Target: phosphoglycerate mutase from Alphaproteobacteria.

Target sequence: MAGASLILVRHGRPLIDPDRPSTTWPLCPEGREAVEALAEKIAAYRPVAVATSPEPKARETAEIIAGRLGLPVGLDPGLHEHKRQSLSFGTEEAFREKIARIFEAPGQPVGGIETADAACERLSAALAQHRSRPLVAVTHGTVLSVYVARLLGLDAHDLWRSLHLPDAFVLDADGSLIERL

Starting minibinder: MLTPDQKRLLRVLARLAEHKERGELTPEQQDAVFQILEDNGFYDKPDEEMLRNLEAILEAAEEAAAQ

Every structure and effect on binding here is computed, not measured.

## Variant 1

Binder A32, in helix 2, rests against target P18 and W25. What does A32G do?

Prediction: The swap is predicted to be harmful, and no reliable pose emerges. Glycine probably sacrifices both a snug methyl contact and helix stability.

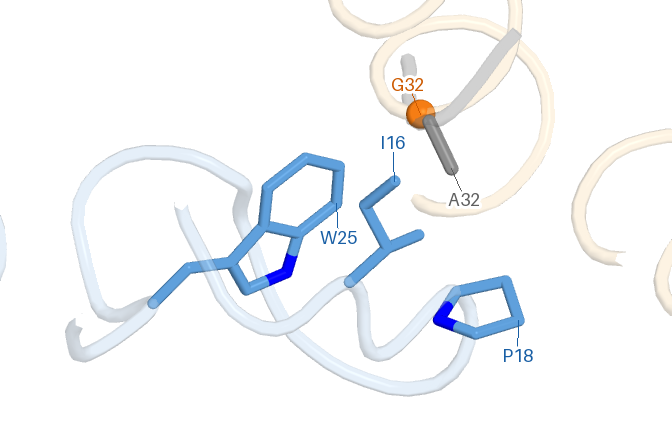
A32G near target P18 and W25, with the old side chain gray, the new one orange and target residues blue. The close-ups each come from a single predicted structure, whose polar contacts are dashed; the text counts only contacts that most of the models share.

## Variant 2

Binder I36, in helix 2, touches target I16. How does I36W fare?

Prediction: Predicted affinity is lower, and the binder's placement is uncertain. Tryptophan may be too bulky for this aliphatic contact.

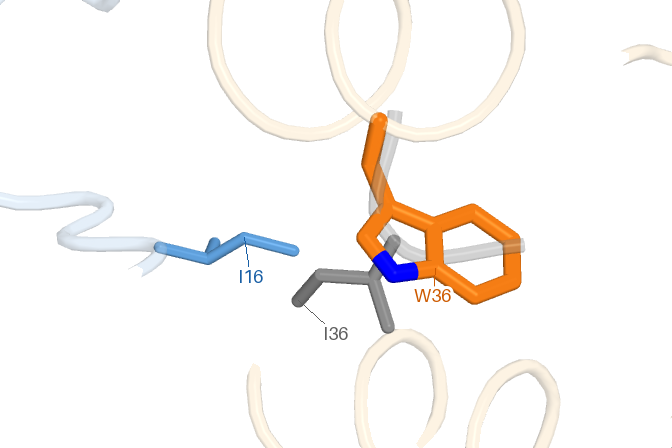
I36W beside target I16.

## Variant 3

Binder E49, in helix 3, lies near the like-charged target E30. What follows from E49V?

Prediction: Predicted affinity is about the same, so the baseline stays. Valine leans on target R13. The charge repulsion apparently costs little.

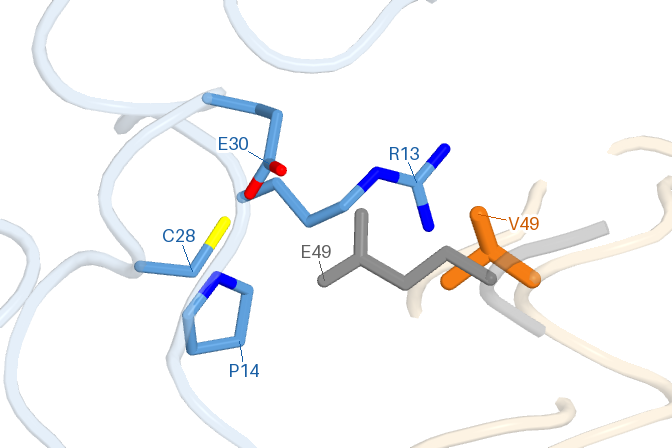
E49V with target R13 and E30.

## Variant 4

Binder L25, in the loop between helices 1 and 2, contacts target F89. What does L25G do?

Prediction: It is predicted to destabilize the complex, leaving no dependable pose. Leucine likely supplies hydrophobic cover for the ring that glycine cannot.

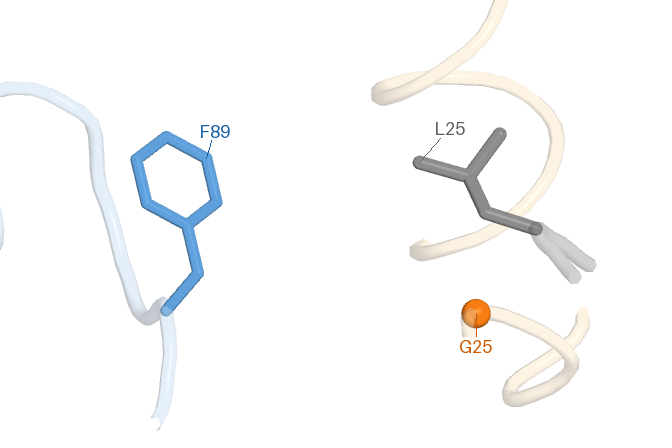
L25G beside target F89.

## Variant 5

Binder V33, in helix 2, also meets target F89. How does V33T compare?

Prediction: The swap is predicted to be harmless, but is not kept. Threonine preserves the contact, presumably because its branched shape resembles valine's.

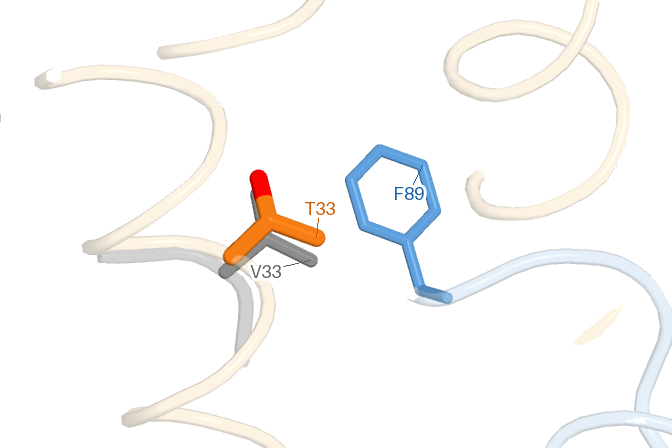
V33T beside target F89.

## Variant 6

Binder E28, early in helix 2, lies against target D19 and R20. What happens with E28F?

Prediction: Predicted affinity is much higher, and this becomes the baseline. Phenylalanine keeps both contacts and reaches target P21. It probably covers this loop better while removing a negative charge beside target D19.

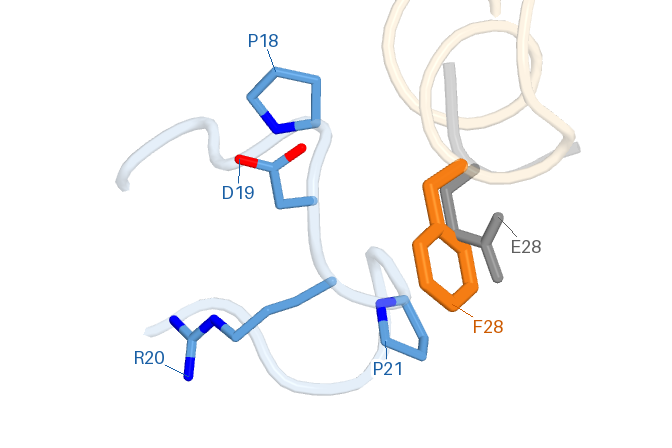
E28F with target D19, R20 and P21.

## Variant 7

Binder K20, in helix 1, hydrogen-bonds to target S88 and touches F89. What does K20E do?

Prediction: The swap is predicted to be helpful and joins the baseline. Glutamate touches both residues and hydrogen-bonds to the backbone of target F89 and G90. Unlike lysine, it can accept bonds from backbone amides, which may explain the gain. Elsewhere, binder F34 gains target F89, and binder Y43 trades target E92 for W160.

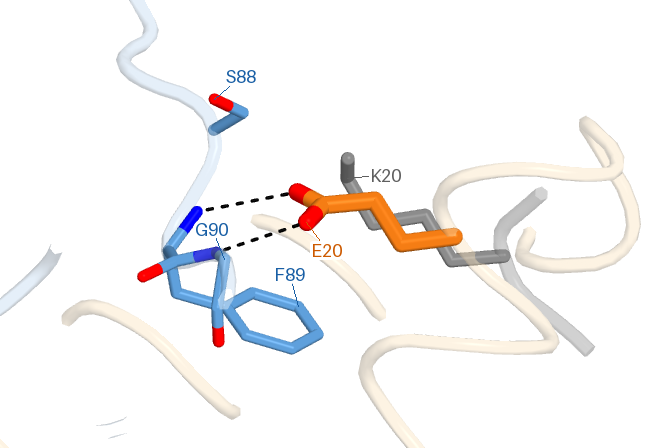
K20E with target S88, F89 and G90.

## Variant 8

Binder L10, in helix 1, sits against target E92. How does L10R fare?

Prediction: It is predicted to be very harmful, with no trustworthy pose. Arginine might be expected to pair with the glutamate, and the contacts do not explain the loss.

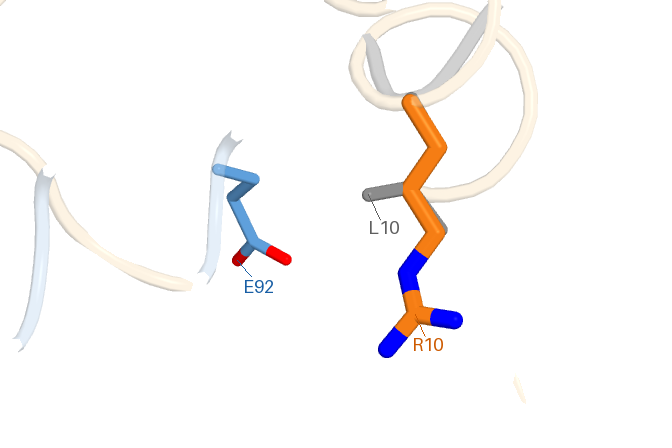
L10R overlaid on the baseline pose, near target E92.

## Variant 9

Binder L37, in helix 2, contacts target F95. What follows from L37D?

Prediction: Predicted affinity is far lower, and the binder cannot be placed reliably. Burying a charge against an aromatic ring is probably costly, and aspartate also suits helices poorly.

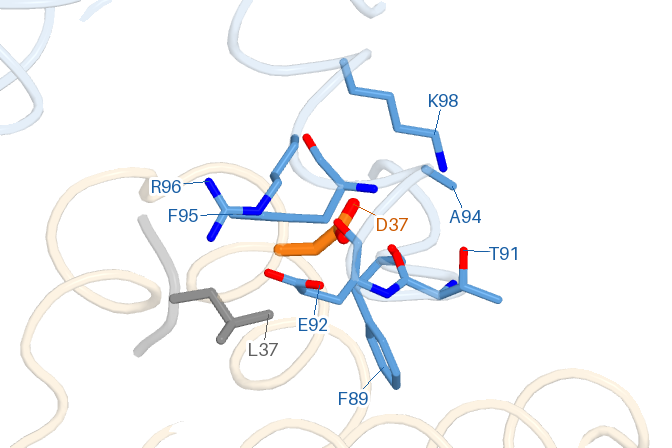
L37D overlaid on the baseline pose, near target F89 and F95.

## Variant 10

Binder A32 nestles against target P18 and W25. What does A32Q do?

Prediction: The swap is predicted to destabilize the complex severely, and no clear pose results. Taken with A32G, this suggests a space that fits a methyl group and little more.

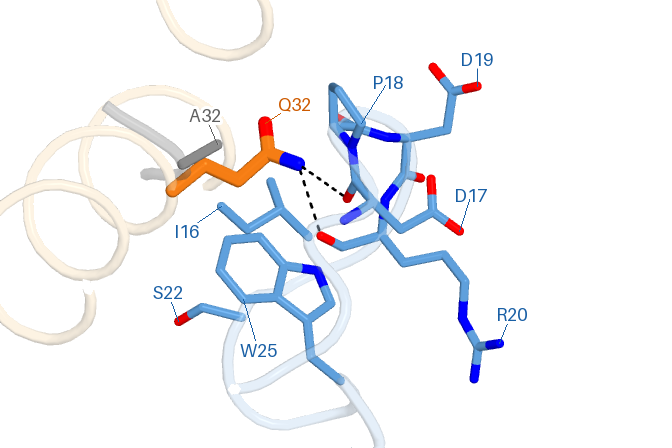
A32Q with target P18, S22 and W25.

## Variant 11

Binder E38, in helix 2, forms a salt bridge with target R84. How does E38A compare?

Prediction: Predicted affinity is essentially unchanged, and the baseline stands. Alanine only grazes target R10, R84, F95 and W160, so the bridge seems to add little net benefit.

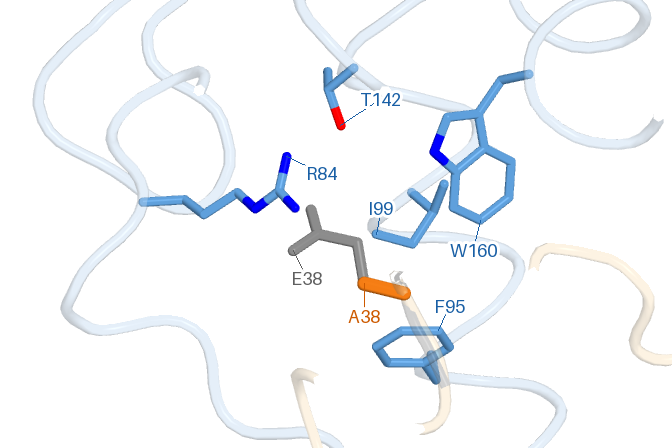
E38A with target R84, F95 and W160.

## Variant 12

Binder F42, in the loop after helix 2, has no consistent target contact in the baseline. What happens with F42G?

Prediction: It is predicted to be harmless, and the baseline stays. Glycine just brushes target F95 and W160. The ring appears dispensable here.

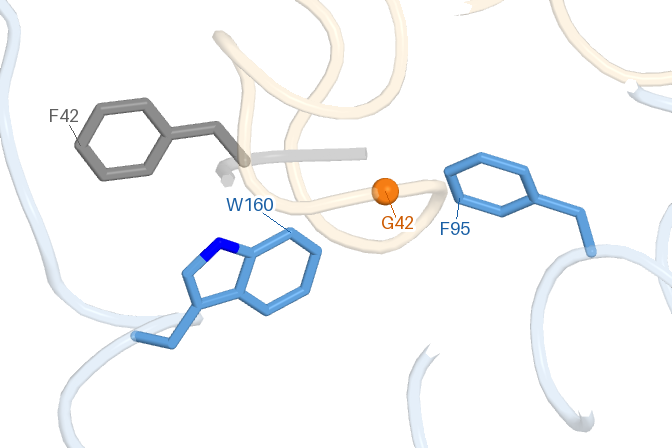
F42G near target F95 and W160, with the old binder overlaid on the new pose.

## Variant 13

Binder F34, in helix 2, touches target L87, F89 and F95. What does F34S do?

Prediction: The swap is predicted to be neutral and is not kept. Serine still meets target F95 and hydrogen-bonds to the backbone of L87. This bond and new contacts from binder E20, Q30 and E38 may offset the lost ring.

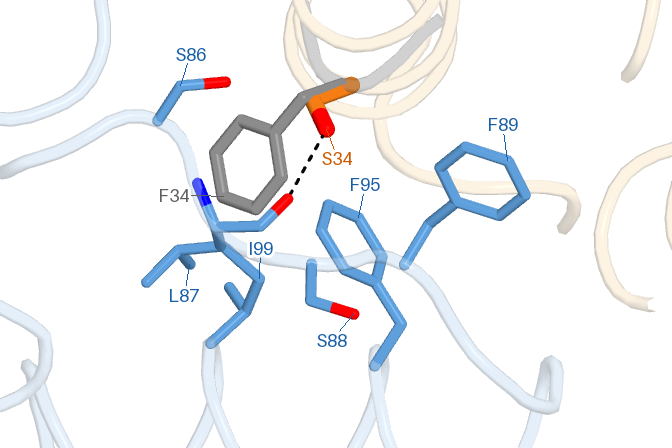
F34S with target L87, F89 and F95.

## Variant 14

Binder A17, in helix 1, only skims target F89, G90 and T91. How does A17N fare?

Prediction: Predicted affinity holds roughly steady, so the baseline remains. Asparagine settles against target G90 and T91, but binder L13 loses target F89 and E92, perhaps cancelling any gain.

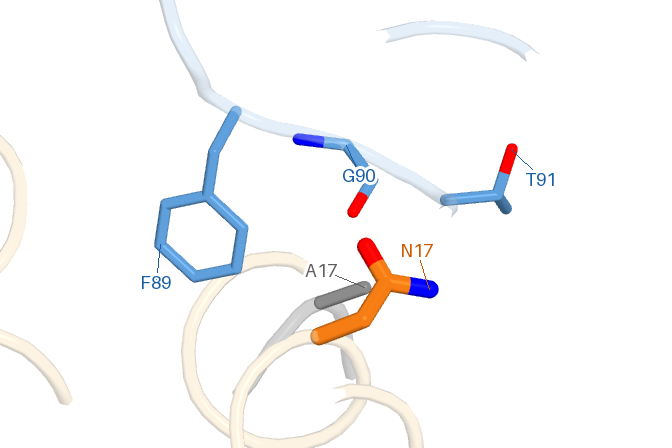
A17N with target F89, G90 and T91.

## Variant 15

Binder L10 touches target E92, and binder F28 covers target D19, R20 and P21. Binder E38 pairs with target R84, while binder F42 lacks a consistent partner. What does L10R+F28M+E38A+F42G do?

Prediction: The combination is predicted to stabilize the complex, and all four swaps enter the baseline. Binder R10 forms a salt bridge with target E92, though near the like-charged R96. Methionine keeps phenylalanine's partners, and binder A38 and G42 make only glancing contact. Binder K45 gains a hydrogen bond to the backbone of target R161.

No single swap can take the credit. Alone, L10R is predicted to be very harmful, E38A and F42G are neutral, and F28M is untested. The effect of arginine evidently depends on the surrounding sequence.

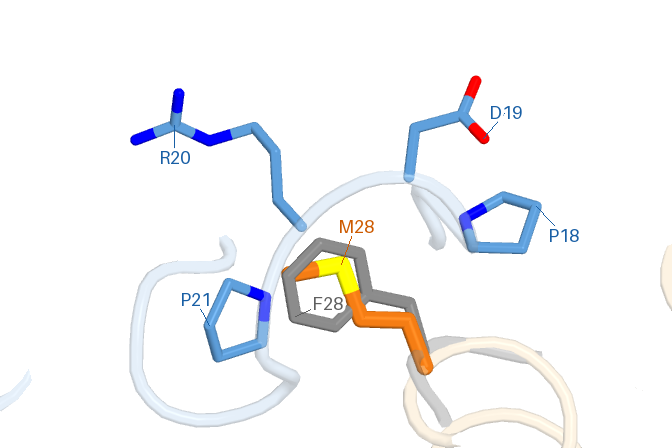
F28M with target D19, R20 and P21.

## Variant 16

Binder K45, in the loop after helix 2, hydrogen-bonds to the backbone of target R161. What follows from K45M?

Prediction: Predicted affinity is higher, and the swap is carried forward. Methionine finds no lasting target partner, so the contacts do not explain the gain. Removing a positive charge near target R161 might contribute.

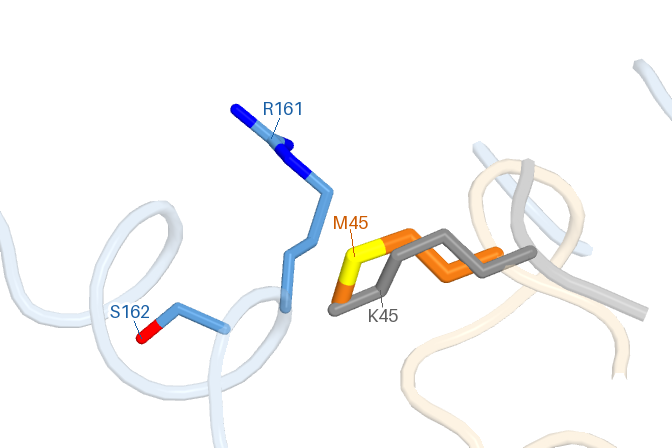
K45M with target R161 and S162.

## Variant 17

Binder D39, in helix 2, makes a salt bridge and a backbone hydrogen bond with target R10 and touches target L165. How does D39I compare?

Prediction: The swap is predicted to be very harmful and is dropped. Isoleucine retains only the L165 contact, probably leaving target R10 without an important charge partner.

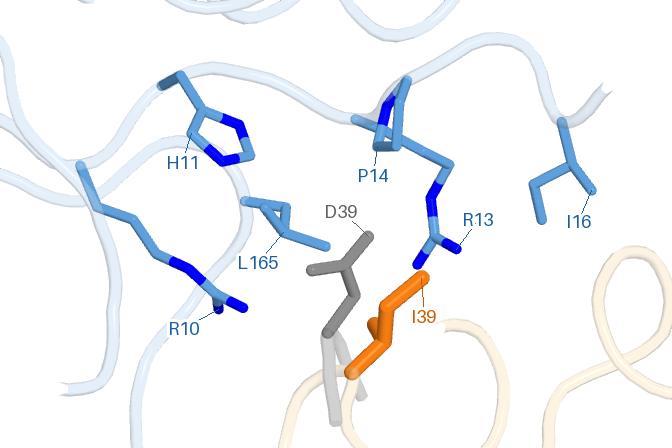
D39I with target R10 and L165.

## What the predictions favor

Variant 16 is the best overall, with predicted affinity far higher than the starting design's. It carries L10R+K20E+E28M+E38A+F42G+K45M.

Final sequence: MLTPDQKRLRRVLARLAEHEERGELTPMQQDAVFQILADNGGYDMPDEEMLRNLEAILEAAEEAAAQ

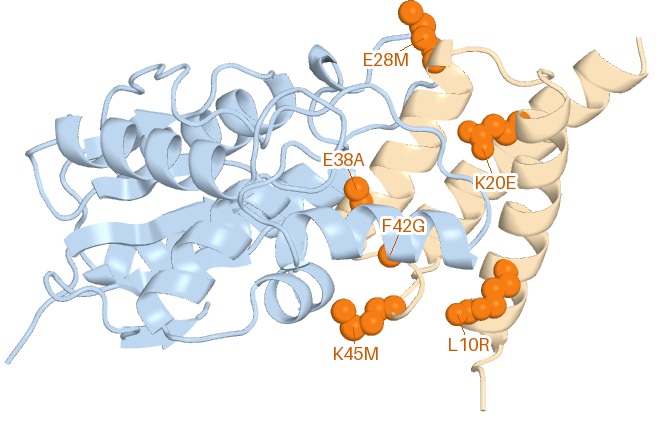
The final complex, with the target pale blue, the binder pale orange and side chains that differ from the start as orange spheres.

Against the target stretch from I16 to W25, the predictions favor phenylalanine or methionine at binder position 28, alanine at 32 and isoleucine over tryptophan at 36. Target F89 and F95 are well served by leucines at binder positions 25 and 37. Two acidic binder residues are also favored: E20 at the backbone of target F89 and G90, and D39 opposite target R10.

In the final model, binder D31 also hydrogen-bonds to target S22, binder D44 pairs with target R96 and R161, and binder D47 pairs with target R13, but no variant tests these. Binder positions 17, 33, 34, 38, 42 and 49 tolerate the swaps tried, and methionine is preferred to lysine at 45.

The predictions argue against glycine at binder positions 25 or 32, extra bulk at 32 or 36, aspartate at 37 and loss of the acid at 39. Arginine at binder position 10 is supported only together with its accompanying swaps.